# Designing a minibinder against ribosomal protein bL21

The target is the bacterial large ribosomal subunit protein bL21.

Target sequence: MYAVVETGGKQYKVAKSEIILVERLKAKEGAEVKLSKVLLAKEGNTTHIGNPYLKGSHVVCDVLGSARGDKVIAYKYKKRKSEKKKIGHRQDFTKLKVKEIEIAE

Starting binder sequence: SDDSEEFIETIRQYLRLLEFLIQNKSEKEDFEIVMEAIAKVLRSAGKKVKPSFFGNKLTLQVKVDDDYVYIEINLDKPVDFEKIFKRLEKVVRQ

The two are predicted to dock like this:
Amino acid sequence: MYAVVETGGKQYKVAKSEIILVERLKAKEGAEVKLSKVLLAKEGNTTHIGNPYLKGSHVVCDVLGSARGDKVIAYKYKKRKSEKKKIGHRQDFTKLKVKEIEIAE
Amino acid sequence: SDDSEEFIETIRQYLRLLEFLIQNKSEKEDFEIVMEAIAKVLRSAGKKVKPSFFGNKLTLQVKVDDDYVYIEINLDKPVDFEKIFKRLEKVVRQ
């Protein structure tokens, strides 16, 4: 059984007991969060599709903490010089453990 | 906003889902289910729509007046979802 959820403008495939990294949420480590934008859920051979969200459905997660993604290194090329400038972008993520997928029916 | 904008936004969300499922190599049945969902939105917008799923091609045949518009996703090639969205948007607005 899995679901596809949307949070922070991005989509994630989630299953019970999986750990996922999502766009930063305003939630503290140890908190419980519910992801309510469920686009699709597959339960055995049955696929539930939302319009576009499955109303009343949600994914319950425990917040495990914050995580950092790898720095995105951008090079600025100046054609008259062989000078490389590293510009680091830090992307903050929230680490979630999927506890339960609740499909409304 | 008007009803057309609601249909167009729903189609955008379904296309994002379809793109995600394709990138994650989901089963073709799931692609077909999303294509059927898009067909339902088009029908709600007053269009006559016939989906057709053969091999690696997912096609919507949409009747516009006395003509047909064919919107095809070929899974054997990279899919240009922006182009597909623009074609669906045009159909909804017609």

All structures and outcomes here are model predictions, and none has been tested by experiment.

## Step 1: I33T

Binder I33, in helix 2, rests against target T47 and I49. With threonine here, predicted affinity is about unchanged, and the starting design remains the running best. The smaller side chain loses T47 but still reaches I49, which may be enough.

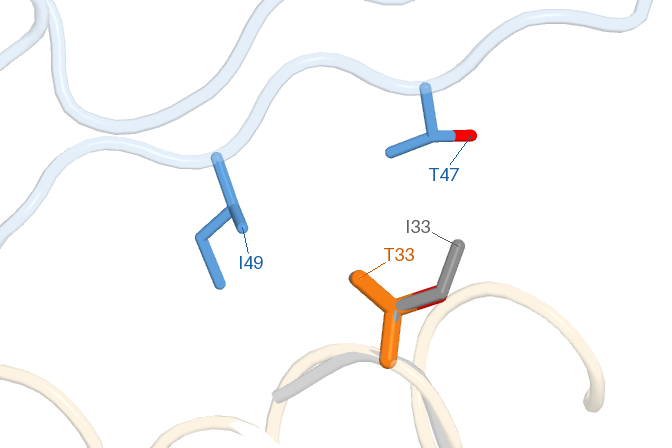
I33T beside target T47 and I49, with the old side chain gray, the new one orange and target residues blue. Dashes in these pictures mark polar contacts in a single prediction; a bond that most other predictions lack is treated as absent in the text.

## Step 2: L17I

Binder L17, in helix 1, lies on a hydrophobic patch formed by target V4, L39 and L40. Predicted affinity decreases sharply with isoleucine, and no reliable bound structure emerges. The two residues are isomers, so shape is the likely cause: isoleucine branches next to the backbone and may not fit the patch.

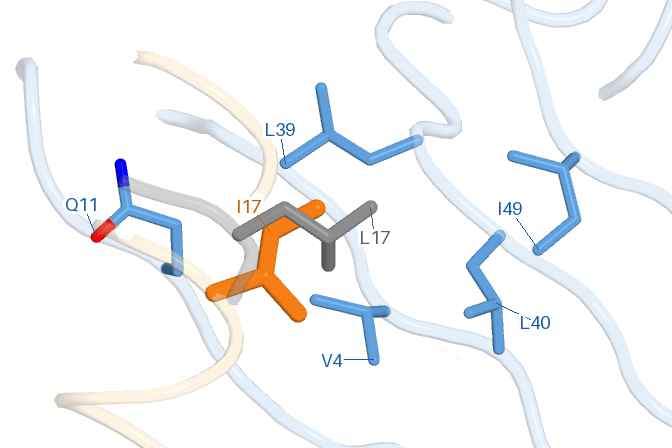
L17I with target V4, L39 and L40.

## Step 3: Y14W, F20P, E29K

In helix 1, binder Y14 contacts target I49, G50 and P52 and hydrogen-bonds to the G50 backbone, while F20 covers target V4, Q11, Y12 and K13. Binder E29, in helix 2, grazes target N45.

The variant comes out far behind in the prediction, with its placement uncertain. A helix-breaking proline is an obvious suspect, but the mutations are not tested separately.

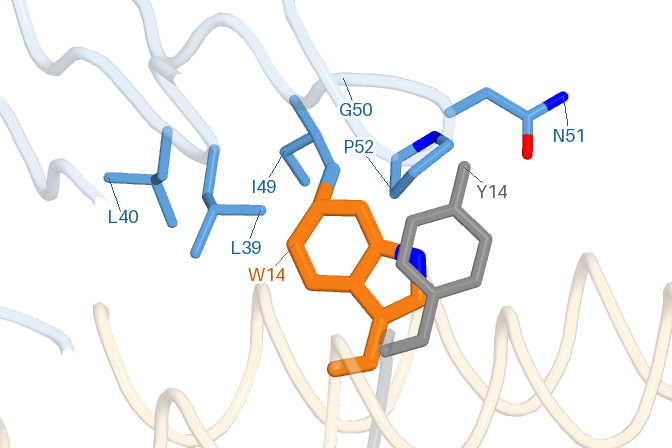
Y14W with target I49, G50 and P52.

## Step 4: Y14H

Binder Y14, the tyrosine bonded to target G50, now changes alone. Predicted affinity increases, and Y14H enters the running best.

Histidine keeps target I49 and P52 but gives up G50. Elsewhere, binder T10 gains target N51, and binder L17 and A37 both reach target I49. The smaller ring probably lets the helices settle closer, outweighing the lost hydrogen bond.

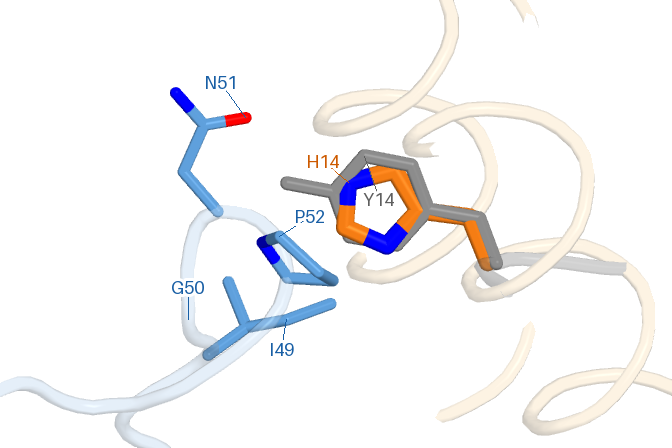
Y14H with target I49, G50, N51 and P52.

## Step 5: V34M

Binder V34, in helix 2, sits against target I49. With methionine, predicted affinity is much lower. M34 still touches I49, but binder H14 and L17 lose that residue, and binder T10 loses target P52. The longer side chain seems to push helix 1 out of position.

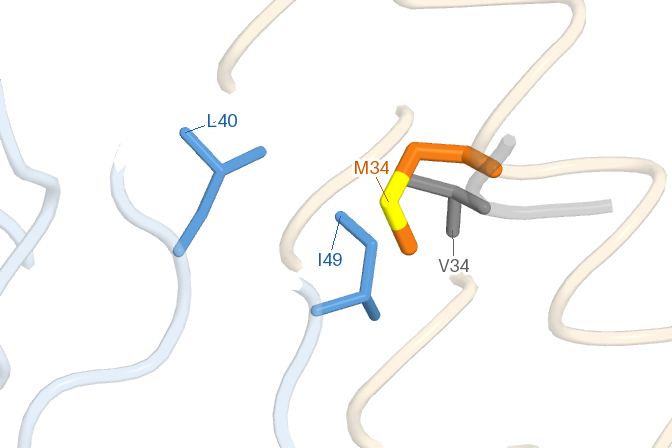
V34M with target L40 and I49.

## Step 6: Q13M, F20D, D30E

Binder Q13, in helix 1, contacts target P52, and F20 covers target V4 and Q11 through K13. Binder D30, in helix 2, forms a salt bridge with target K42.

Predicted affinity decreases steeply, and the model cannot place the binder with confidence. Burying aspartate's charge near target V4 could be costly, though either other mutation may contribute.

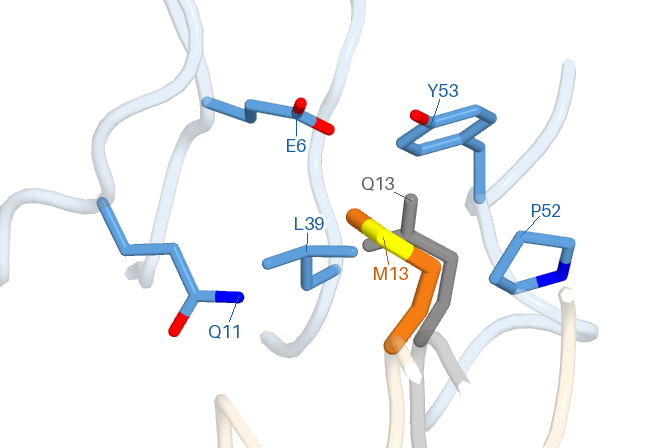
Q13M with target Q11, L39 and P52.

## Step 7: F20L, N24T, F81Y

Binder F20 lies across target V4, Q11, Y12 and K13. Neither N24 in helix 1 nor F81 in helix 3 has a lasting target contact. This variant comes out ahead in the prediction, and all three mutations are carried forward.

L20 keeps phenylalanine's partners, T24 touches and hydrogen-bonds to target K13, and Y81 stays off the interface. Binder Q13 and L17 gain hydrogen bonds to target Q11, although L17 loses target L39. Helix 1 may sit better along this strand, but no single mutation can be credited.

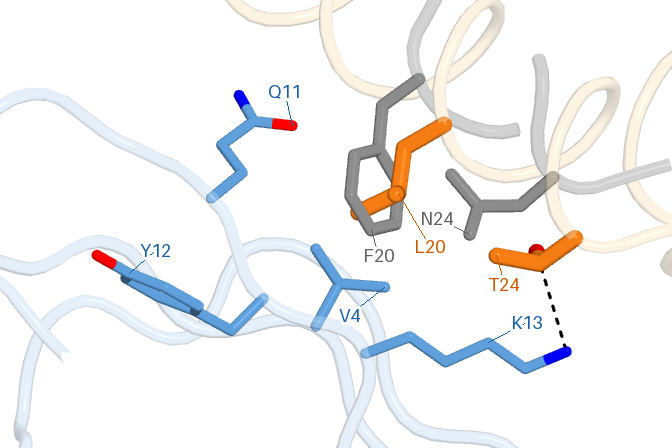
F20L and N24T with target V4, Q11, Y12 and K13.

## Step 8: E29Q

Binder E29 only brushes target N45. Removing its charge leaves predicted affinity essentially level, so the running best stands. Q29 makes glancing contact with target K42 and N45, suggesting a peripheral position.

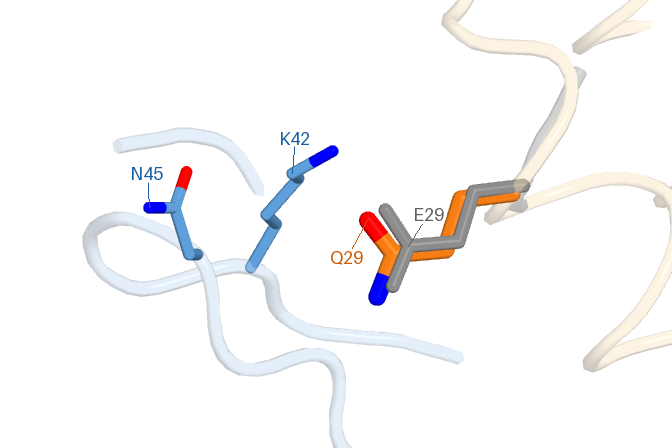
E29Q with target K42 and N45.

## Step 9: L17V, L20Y, V34I

Binder L17 contacts target V4, L40 and I49, and has a backbone hydrogen bond with target Q11. Binder L20 covers target V4 and Q11 through K13, and V34 meets target I49.

Predicted affinity is far lower, with no dependable binding arrangement. Valine branches next to the backbone, like the isoleucine of step 2, which may explain the loss. The added bulk at 20 and 34 could also matter.

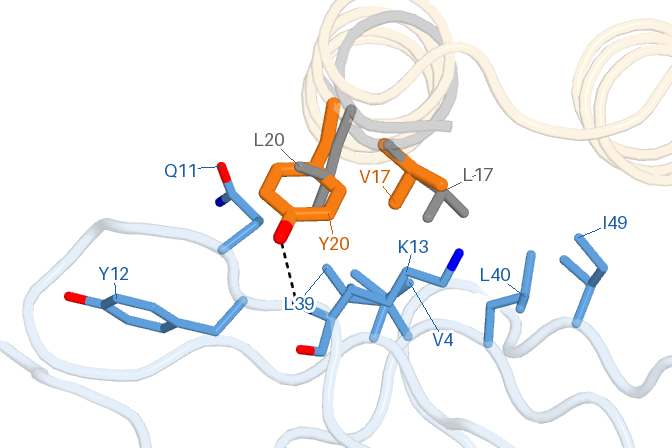
L20Y and L17V with target V4, Q11, K13, L40 and I49.

## Step 10: A37L

Binder A37, in helix 2, has touched target I49 since step 4. The leucine variant falls well behind in the prediction and has no trustworthy docked structure. There is probably too little room for a large side chain here.

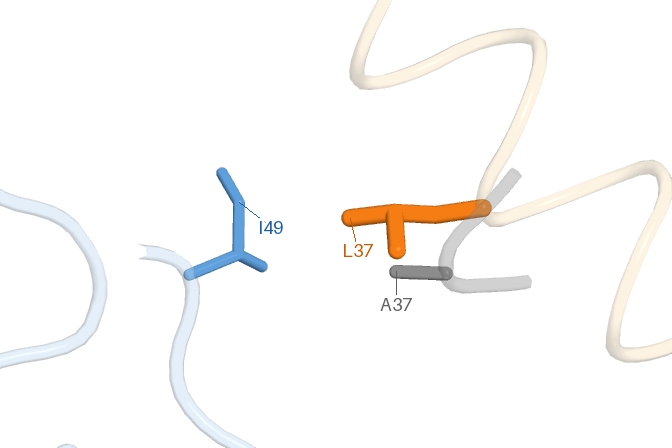
A37L with target I49.

## Step 11: E27A

Binder E27, in the loop between helices 1 and 2, makes a salt bridge with target K42. Predicted affinity hardly moves with alanine, and the mutation is not kept. A27 scarcely reaches K42. The bridge may be worth little because water competes for exposed charges.

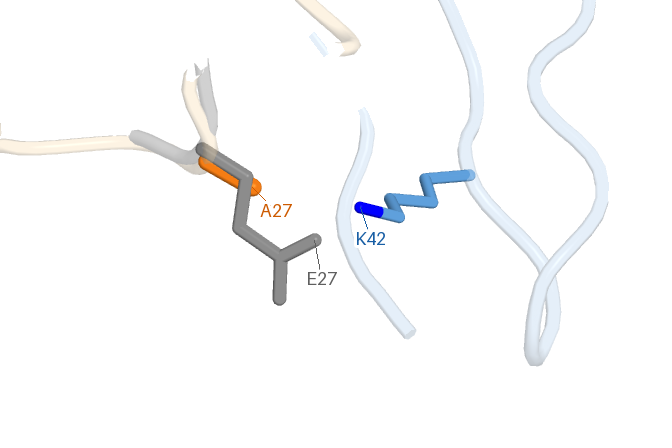
E27A with target K42.

## Step 12: E29S

Binder E29, marginally in contact with target N45, becomes serine. The variant ties with the running best in the prediction and is set aside. S29 just skims target K42. As in step 8, little appears to depend on this side chain.

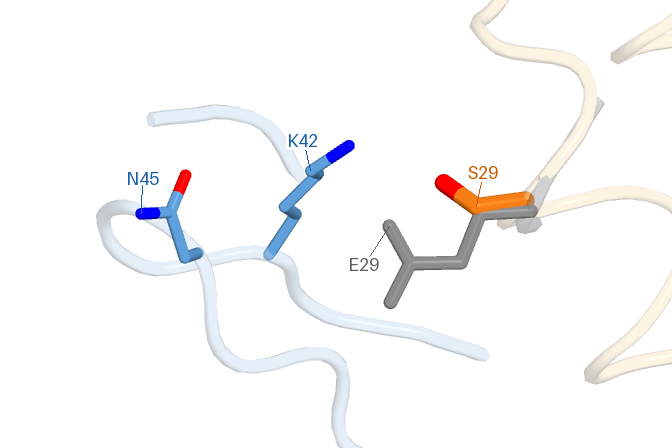
E29S with target K42 and N45.

## Step 13: L17I, L20R, T24D

Along helix 1, binder L17 contacts target V4, L40 and I49, L20 spans target V4 and Q11 through K13, and T24 hydrogen-bonds to target K13.

Predicted affinity decreases greatly, and the binder's position is unresolved. L17I alone did similar damage in step 2, so this says little about the two new charges.

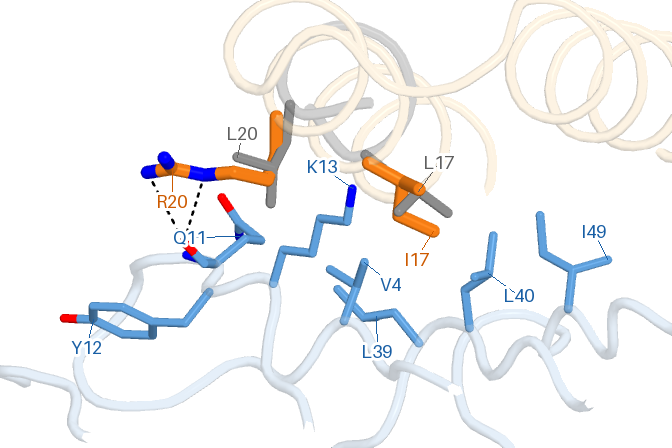
L17I and L20R with target V4, Q11, K13, L40 and I49.

## Step 14: I33F

Binder I33 lies against target T47 and I49. With phenylalanine, predicted affinity is much lower. The ring keeps T47 but loses I49, the reverse of threonine in step 1. Together, these results suggest that I49 is the more important partner and that a bulky ring fits poorly.

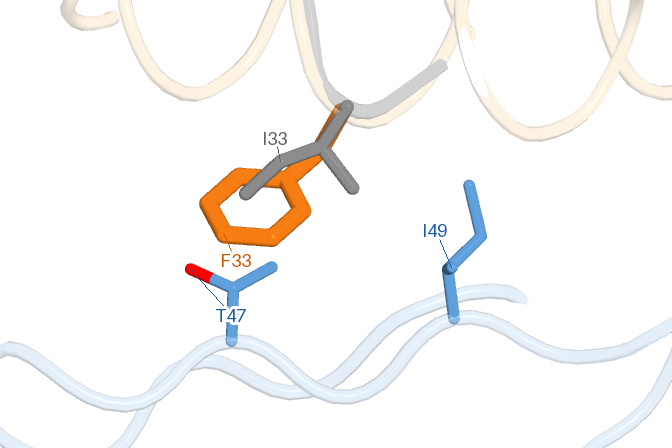
I33F with target T47 and I49.

## Step 15: Q13R

Binder Q13 touches target P52 and hydrogen-bonds to target Q11 through both side chain and backbone. Predicted affinity is higher with arginine, and Q13R joins the running best.

R13 keeps the backbone bond and P52, reaches target L39, forms a salt bridge with target E6 and hydrogen-bonds to target Y53. Its long stem and charged tip seem to suit this mixed surface, outweighing the lost side-chain bond to Q11 and binder L17's lost contact with target I49.

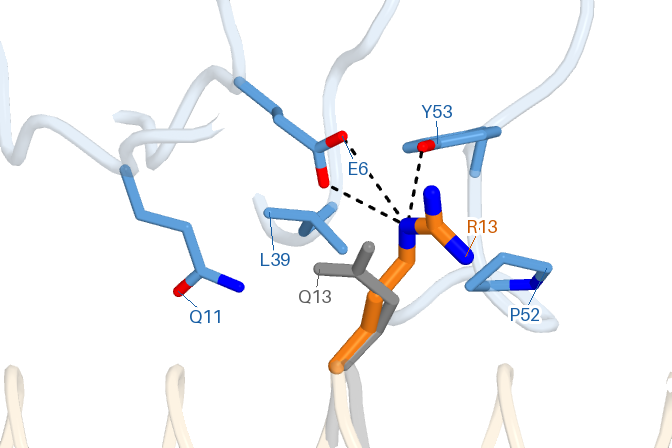
Q13R with target E6, Q11, L39, P52 and Y53.

## Step 16: R13L, R16A, E27Q

Binder R13 engages target E6, Q11, L39, P52 and Y53. Binder R16, also in helix 1, grazes target G9 and Q11, and E27 now only brushes target K42. Predicted affinity is about the same, and the running best is retained.

L13 keeps just P52 and the backbone bond to Q11, A16 skims Q11, and Q27 hydrogen-bonds to K42. That new bond might offset the lost arginine contacts, but the contacts do not clearly explain the tie.

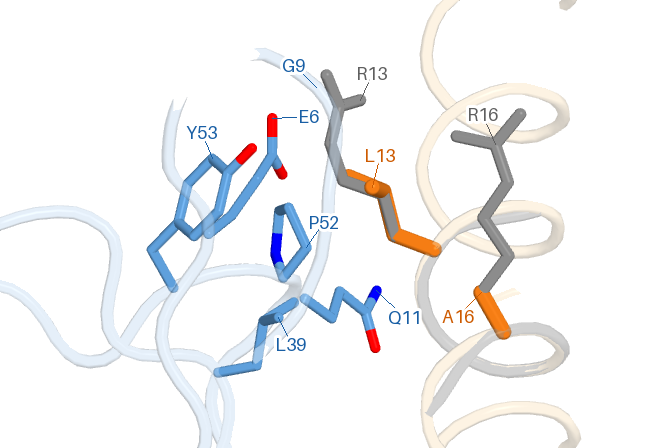
R13L and R16A with target E6, G9, Q11, P52 and Y53.

## The final design

The best design comes from step 15 and carries Q13R, Y14H, F20L, N24T and F81Y. Its predicted affinity is far higher than that of the starting design, and its interface is modelled with confidence.

Final sequence: SDDSEEFIETIRRHLRLLELLIQTKSEKEDFEIVMEAIAKVLRSAGKKVKPSFFGNKLTLQVKVDDDYVYIEINLDKPVDYEKIFKRLEKVVRQ

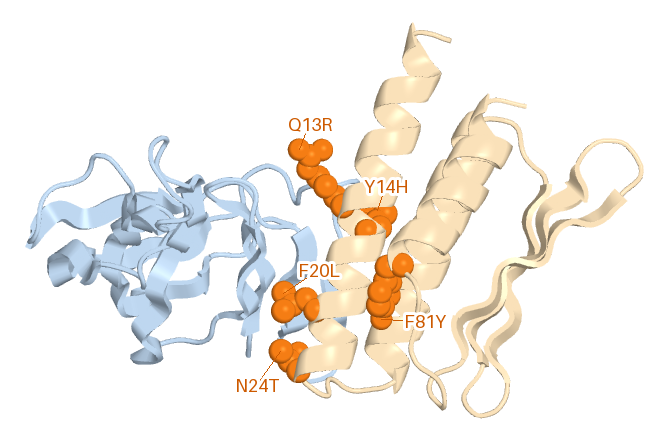
The final complex, with the target pale blue, the binder pale orange and side chains that differ from the start as orange spheres.

## What this target wants

Along helix 1, the predictions favor leucine at binder position 17, against target V4 and L40, and histidine over tyrosine at 14, against target I49 and P52. Arginine at 13 beats glutamine and reaches target E6 and Y53, though it is replaceable in one combination. Leucine at 20 and threonine at 24 suit the target's Q11 to K13 stretch, with support only as part of a group.

On helix 2, the predictions favor compact side chains around target I49: isoleucine or threonine at 33, valine at 34 and alanine at 37. Binder D30 bonds to target Y2, K42 and T47, but is never varied alone. Binder positions 27 and 29 tolerate losing their charge.

The modelled results argue against isoleucine at 17 and extra bulk at 33, 34 or 37. Valine at 17 and proline, tyrosine or charged residues at 20 are also suspect, although each appears only alongside other mutations.